User: The target is a DUF2268 domain-containing protein: MKVSIAHEYHHSVWTEEYFDPEEPVTVLDNLIFEGKAVMFEKLVYPDYSYIPINRSHILTFWEMIEDDLYKADLERSLEIITGAGNLPYLYGYSEGYKMVESYLNKHPNLTPEEWLGISEDVIFEEGDYLSNY
The starting design is an 89-residue minibinder: RRRRRRLLARLASGGGPPSGAGFRLARRILRQTDDPEKIASLLRDIISTFREGLEALKGSPDPAQAREQAEFLEEEIEALEEILEEVLA

A model of the two together, with the target as the first chain:
Amino acid sequence: MKVSIAHEYHHSVWTEEYFDPEEPVTVLDNLIFEGKAVMFEKLVYPDYSYIPINRSHILTFWEMIEDDLYKADLERSLEIITGAGNLPYLYGYSEGYKMVESYLNKHPNLTPEEWLGISEDVIFEEGDYLSNY
Amino acid sequence: RRRRRRLLARLASGGGPPSGAGFRLARRILRQTDDPEKIASLLRDIISTFREGLEALKGSPDPAQAREQAEFLEEEIEALEEILEEVLA
Repeated sequence: MKVSIAHEYHHSVWTEEYFDPEEPVTVLDNLIFEGKAVMFEKLVYPDYSYIPINRSHILTFWEMIEDDLYKADLERSLEIITGAGNLPYLYGYSEGYKMVESYLNKHPNLTPEEWLGISEDVIFEEGDYLSNY
Repeated sequence: RRRRRRLLARLASGGGPPSGAGFRLARRILRQTDDPEKIASLLRDIISTFREGLEALKGSPDPAQAREQAEFLEEEIEALEEILEEVLA
């Protein structure tokens, strides 16, 4: 089971087309994509999970990135995810995970196969993550 | 361009547990640009950030957690450096 689910997630991510000019990849998309990966890793490989999740919602860090969320900006996405500059280390991994978690808390019966396929906009908006800031 | 496709094929063939954050970040870069100078610049930026994380862990008040995070970062840096070498080859 765990190997099969991991293989399907890895295959889905890997076989996605390189370029889709009709769907620009925003900072928010990248955050939630990494958040899905972290959530999946913690569920399937609990002994291998090493990404720290900060349970606090600190407005000053959020304000550093919130205006960038809908920009199609790969460099900014990578800075936020890894925590470059004045952001906490791995800030975007932690925030993306919490965005996905917020959605899953409202939909507790979804399987990984189901929530891995839910769009980033639905995850963010219907998870009501912004209410934390 | 031919290097990019070879790298993507290598990353796809690495079955088993999910590759670490380094491989995922590298795949994201390779899916969005085929310019080897841009790819290398982004990989170096990530490696630099992870190395800063290793230095910060030396001051951690929780040594068991710091050791786990350092092992993660060392593995991710090594993976990213291998990919960077292939990009520059």
How does it sit on the target?

Reply: All structures and outcomes here are computed, with no experiment behind them. Binder helix 2 lies across the target's helices: A21 rests on target Y93, L25 and I29 on target L78, and R24 forms salt bridges with target E34 and E41. Helix 3 sets L42, I46, T49 and F50 along the target stretch from L74 to A84. Helix 4 puts F72 against target Y50 and L73 against target Y89. This design is our first reference.

User: Is binding to the target preserved in the A21M variant?

Reply: Preserved and greatly improved, by prediction. Alanine touches only target Y93, whereas methionine also reaches L90, and binder K38 gains a salt bridge with target E75. The larger nonpolar side chain probably fills space that alanine leaves empty. A21M enters the reference.

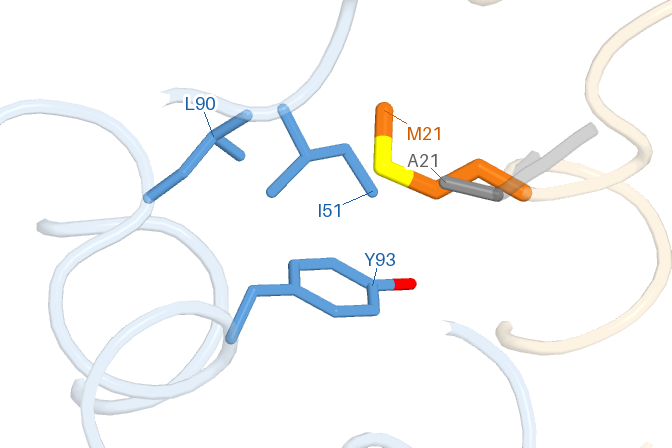
A21M beside target I51, L90 and Y93, with the old side chain gray, the new one orange and target residues blue. These views use one predicted model apiece and draw its polar contacts as dashes; the discussion ignores those that don't recur across predictions.

User: If F72Y went into the binder, would the complex be more or less stable?

Reply: About equally stable in the model. Either ring lies against target Y50, so the hydroxyl seems to add little. The binder shifts, bringing its L25 to target Y93 and breaking its K38 salt bridge. The reference keeps F72.

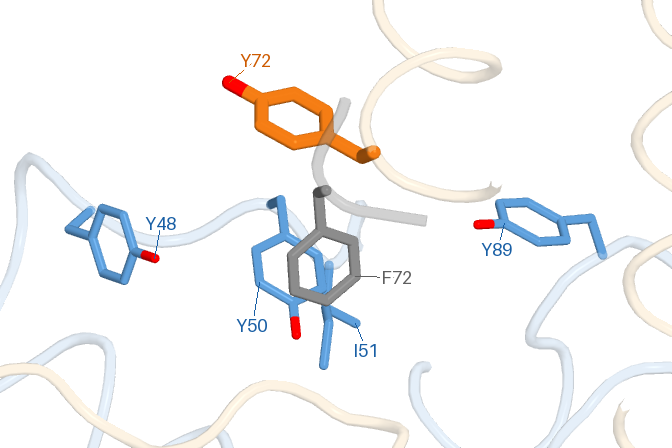
F72Y with target Y48, Y50, I51 and Y89.

User: Describe what R4V/Q69Y does to predicted affinity.

Reply: Predicted affinity falls. Position 4, in helix 1, has no lasting contact either way. In helix 4, Q69 hydrogen-bonds to the backbone of target Y50, while tyrosine leans on target I51 and P52 instead. The binder moves, gaining contacts through P18 and L25 but losing others through K38, I46 and F72. That rearrangement may be the cost, though neither change is tested alone. Both are dropped.

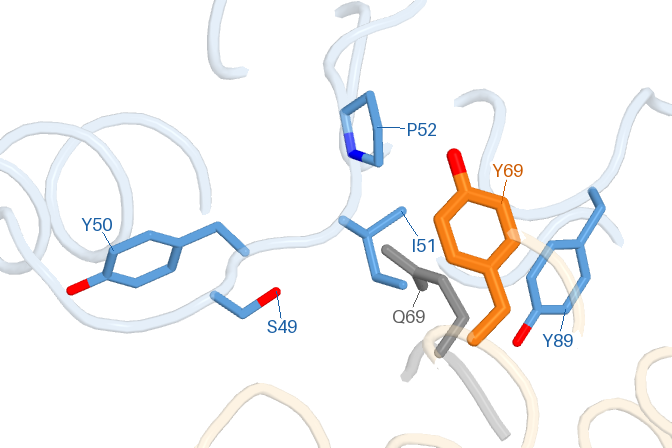
Q69Y with target Y50, I51 and P52.

User: Does the binder bind the target better with S13E?

Reply: No, predicted binding is about the same. Neither side chain engages the target steadily from this loop, and losing the binder's K38 salt bridge has little apparent effect. S13 stays.

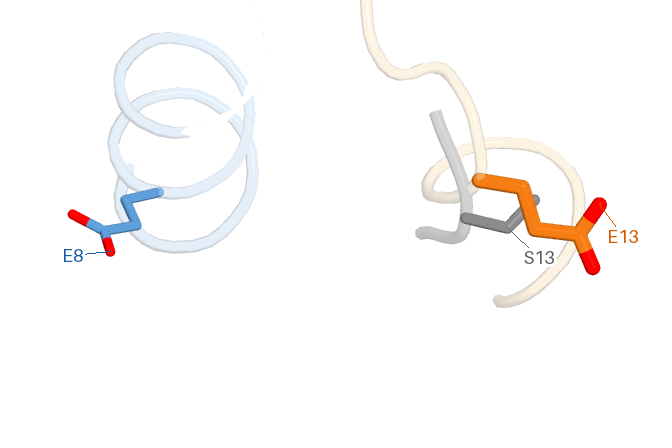
S13E with target E8.

User: Is binding preserved with G53H?

Reply: Preserved and improved, the prediction says. Glycine, in helix 3, only grazes target Y89. Histidine settles against that ring and hydrogen-bonds to the backbone of target G83, as the binder shifts and its K38 salt bridge goes. A ring that both packs and bonds plausibly suits this target loop. G53H joins A21M in the reference.

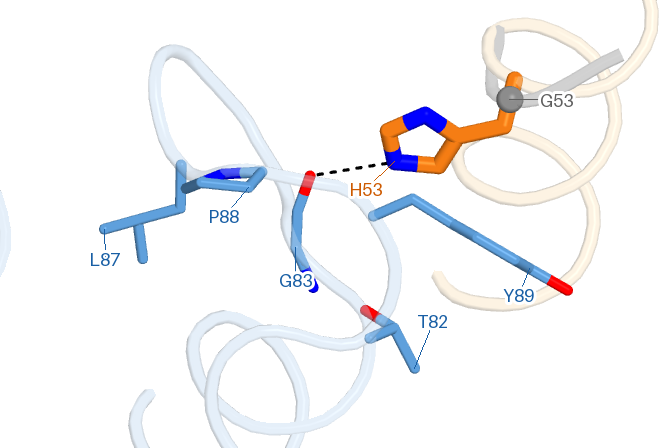
G53H with target T82, G83, P88 and Y89.

User: Would L73M make the complex more or less stable?

Reply: About equally stable, as computed. Methionine covers target Y89 as leucine does. In the shifted pose, binder F50 meets target Y89 and H53 meets target P88, while R31 loses its hydrogen bond to the target's E16 backbone. L73 is retained.

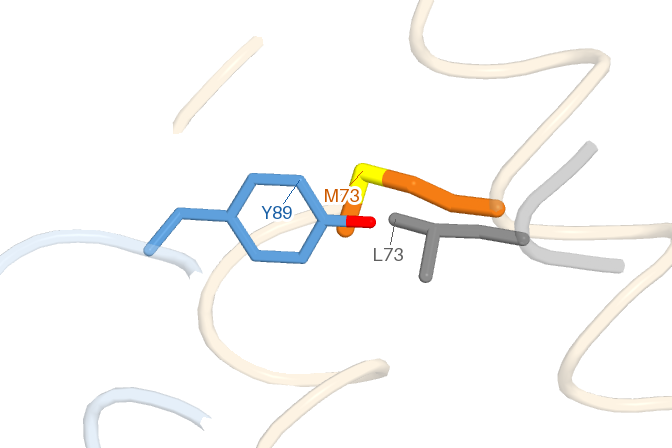
L73M with target Y89.

User: How does predicted affinity respond to I46T?

Reply: It holds steady. Isoleucine sits against target L78 and T82, which the smaller, polar threonine hardly reaches. The binder moves and its R31 hydrogen bond is lost, yet snug packing here appears dispensable. The reference is unchanged.

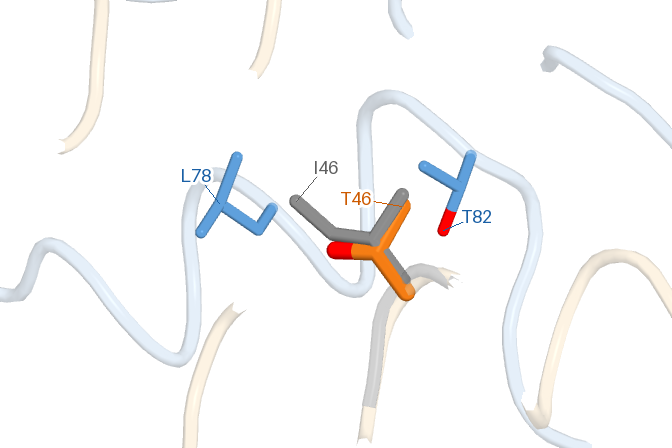
I46T with target L78 and T82.

User: Is binding better with L73W?

Reply: No, it is predicted to be about the same. Tryptophan keeps leucine's contact with target Y89, hydrogen-bonds to it and reaches L90. Binder L25 and R27 gain contacts too, but I46 and F72 lose some, and H53 gives up its bond to target G83. Gains and losses may cancel, and L73 stays.

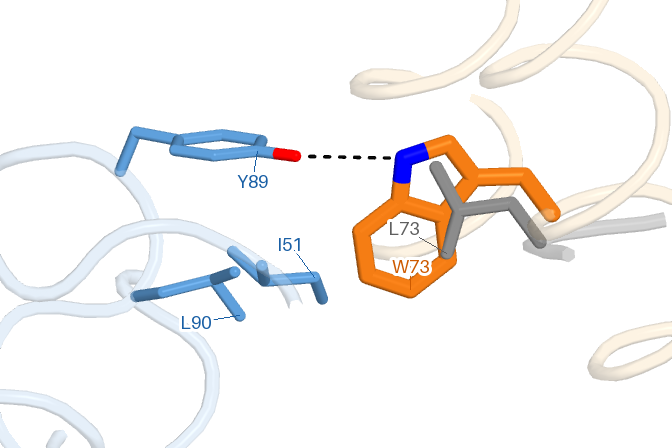
L73W with target I51, Y89 and L90.

User: Does the I29K/F50M variant preserve binding?

Reply: No, predicted binding is sharply reduced. In the reference, I29 rests on target L78 and F50 on target T82. The variant cannot be placed reliably, so its contacts are unknown. Putting a charged lysine against leucine could be costly, but this step cannot separate the two changes. Neither is kept.

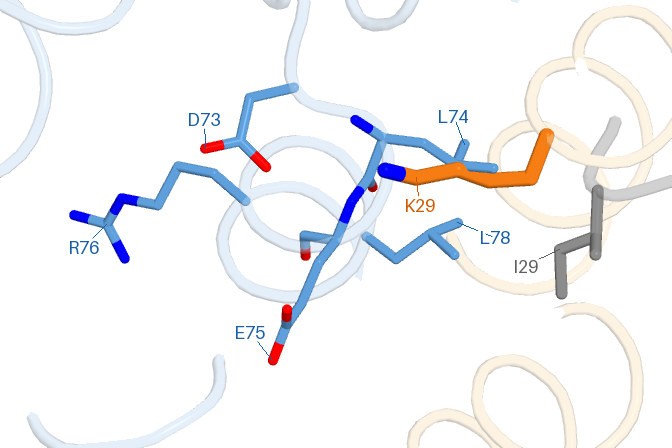
I29K, with the variant laid onto the earlier design's pose, near target L74, E75 and L78.

User: With R31K, would the complex be more or less stable?

Reply: Its modelled stability is about equal. Arginine, in helix 2, touches target E16 and bonds to its backbone, whereas lysine just skims E16 and E17. Binder P17 and F50 gain contacts, and R24 leaves target A37. The hydrogen bond seems to count for little. R31 remains.

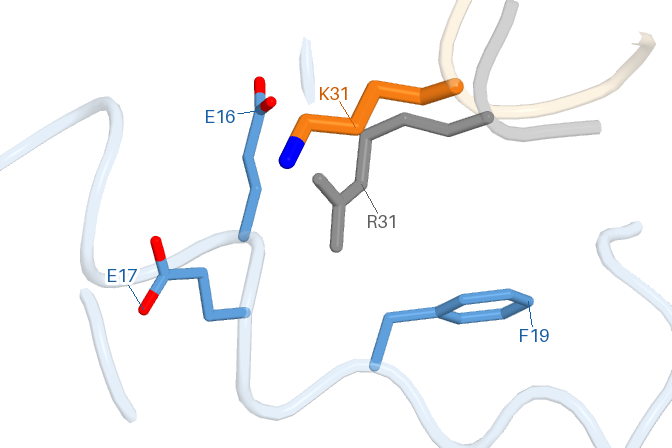
R31K with target E16, E17 and F19.

User: Describe the effect of S19A on predicted affinity.

Reply: It stays level. This loop serine has no stable partner, and alanine merely brushes target Y9 and E41, probably too lightly to matter. The binder's R31 hydrogen bond also disappears. The change is not adopted.

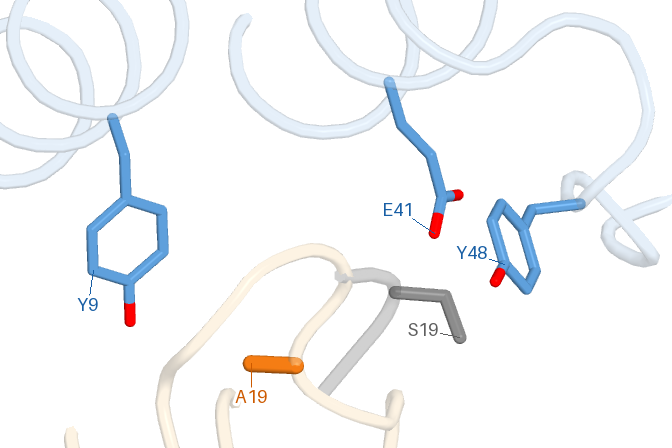
S19A with target Y9, E41 and Y48.

User: Does I46V improve binding?

Reply: No, expected binding is much the same. Valine is one carbon smaller but still contacts target L78 and T82, although the pose shifts and binder R31 loses its hydrogen bond. As with threonine, the position seems to tolerate trimming. The reference keeps I46.

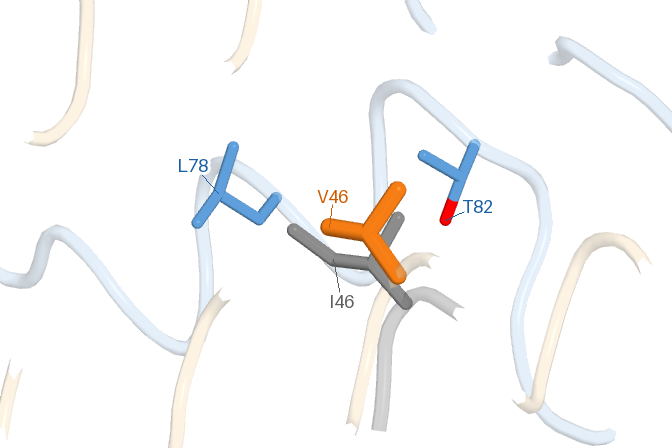
I46V with target L78 and T82.

User: Is binding preserved after D45N?

Reply: Yes, essentially preserved in the prediction. Aspartate, in helix 3, holds a negative charge near target E75. Neutral asparagine scarcely touches that residue, and binder R4 picks up target F19. Removing the like charge brings no clear benefit, suggesting that any repulsion is mild. D45 stays.

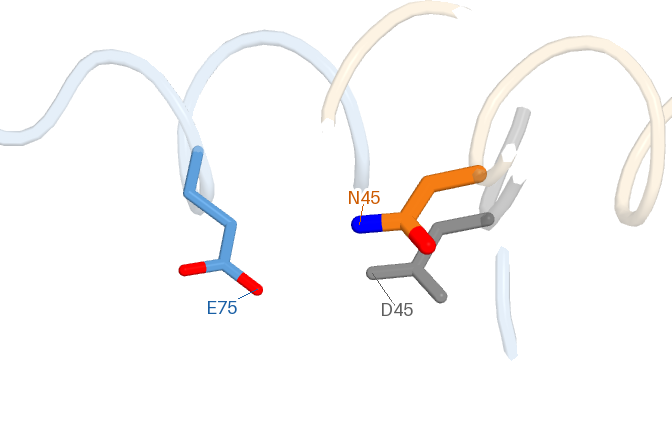
D45N with target E75.

User: Would M21V/F50N leave the complex more or less stable?

Reply: About equally stable, by calculation. Valine keeps target Y93 but loses L90, and asparagine replaces phenylalanine's packing against target T82 with glancing contacts to T82 and Y89. As the binder resettles, P18 and L25 gain contacts, while R28 loses a salt bridge and R31 its hydrogen bond. The new packing may compensate, so reaching target L90 need not be the whole reason for methionine's earlier gain. Neither change goes forward.

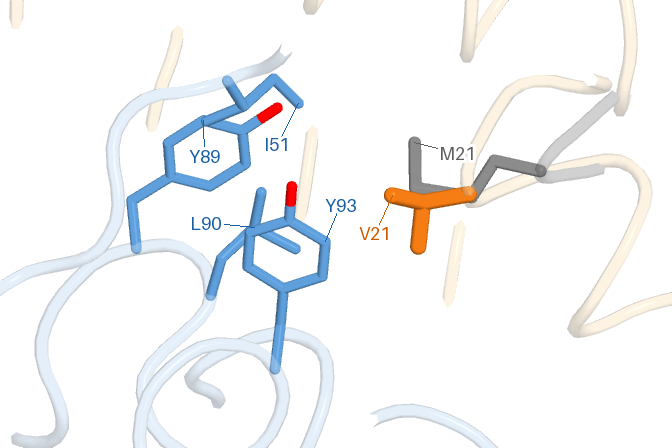
M21V with target I51, Y89, L90 and Y93.

User: What happens to predicted affinity with F72N?

Reply: It holds steady. Asparagine still meets target Y50, so an aromatic ring appears unnecessary here. The binder shifts, with F50 gaining target Y89 and R31 losing its hydrogen bond. F72 remains in the reference.

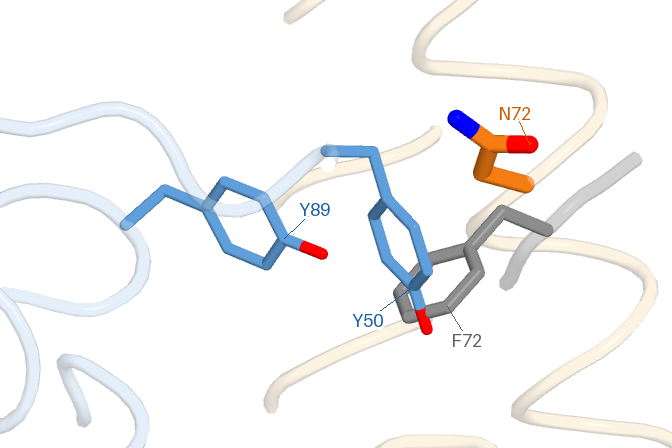
F72N with target Y50 and Y89.

User: Does the binder bind better with R28M/Q69R?

Reply: Yes, predicted binding is better. R28 lies against target N30 and F33 and forms a salt bridge with E34. Methionine keeps N30 and trades the others for the target's nonpolar L74 and I81. Q69 has no steady contact in the current reference, whereas arginine lies against target Y89.

The pose also shifts: binder H53 gains a bond to the target's T82 backbone and P18 meets target Y50, while R31 loses its bond to target E16 and I46 leaves target T82. Added packing probably outweighs the lost salt bridge, but neither change can be credited alone. Both enter the reference.

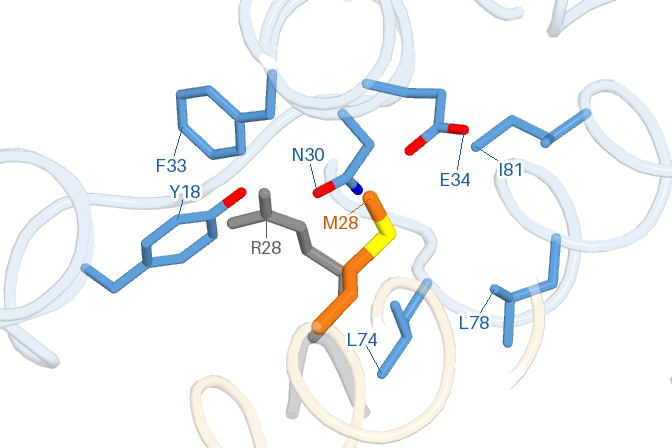
R28M with target N30, F33, E34, L74 and I81.

User: Is binding preserved in the G15V variant?

Reply: Yes, it is predicted to be essentially preserved. Neither glycine nor valine holds a contact from this loop, so the extra bulk seems to find no partner. G15 stays.

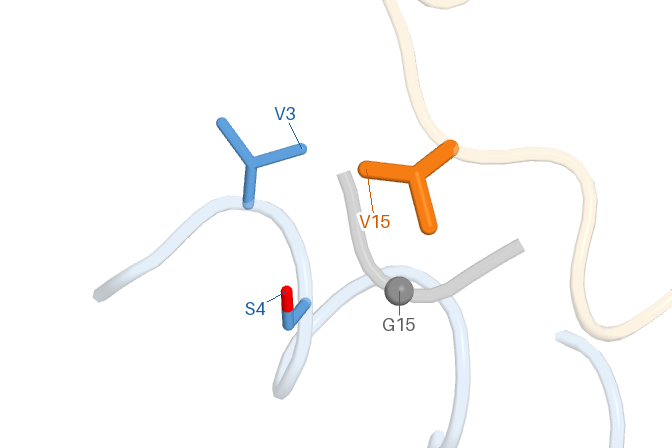
G15V, with the old binder laid onto the new pose, near target V3 and S4.

User: If A12E/G16D went in, would the complex be more or less stable?

Reply: About equally stable in the model. A12, in helix 1, has no steady contact in this reference, and glutamate only brushes target H11. Loop residue G16 grazes target Y45, while aspartate finds no lasting partner. Binder P18 loses target Y50, and R24 its salt bridge with target E41. The contacts do not explain why those losses cost so little. The reference stands.

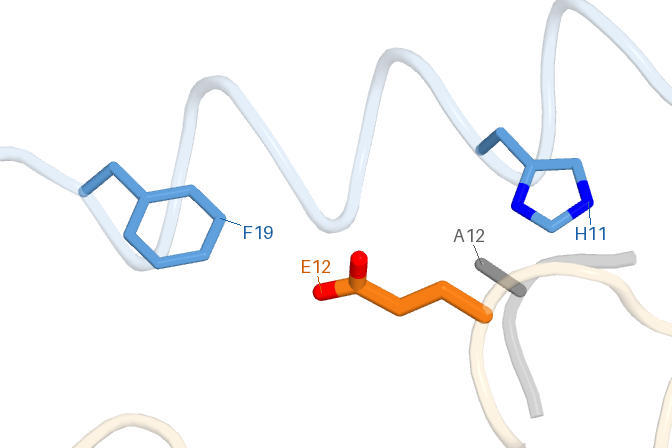
A12E with target H11 and F19.

User: Which design is best overall?

Reply: The one carrying A21M/R28M/G53H/Q69R, which has a confidently modelled interface and is predicted to bind far better than the start: RRRRRRLLARLASGGGPPSGMGFRLARMILRQTDDPEKIASLLRDIISTFREHLEALKGSPDPAQARERAEFLEEEIEALEEILEEVLA

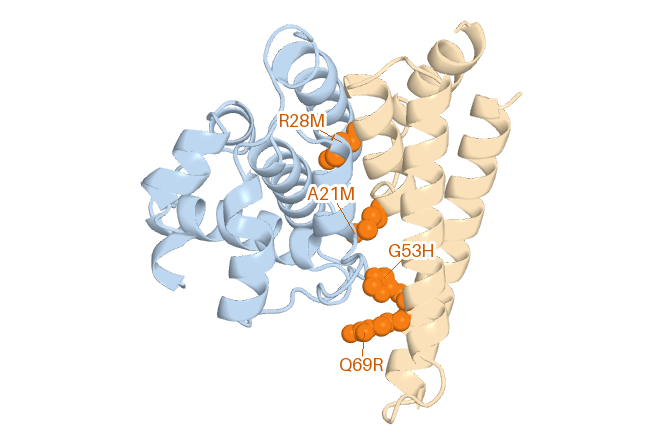
The whole final complex, with the target pale blue, the binder pale orange and the A21M/R28M/G53H/Q69R side chains as orange spheres.

User: What does this target want from a binder?

Reply: The predictions favor a nonpolar face on binder helix 2. Position 21 does best with more bulk than alanine against target Y93: methionine gives a large gain, and valine holds up when paired with F50N. Binder L25, M28 and I29 cover the target patch of L74, L78 and I81, while R24 pairs with target E34 and E41.

They also favor engaging the target loop around G83 and Y89. Histidine at binder position 53 supplies packing and backbone hydrogen bonds, and R69 joins L73 against target Y89, though the benefit of R69 is seen only together with M28.

The changes tried at binder positions 31, 45, 46, 72 and 73, and in the first loop, make little predicted difference, even when they add contacts. The combinations the predictions disfavor are R4V/Q69Y and, above all, I29K/F50M. Since position 50 accepts asparagine in another pairing, the likelier thing to avoid is a charge at binder position 29, facing target L78.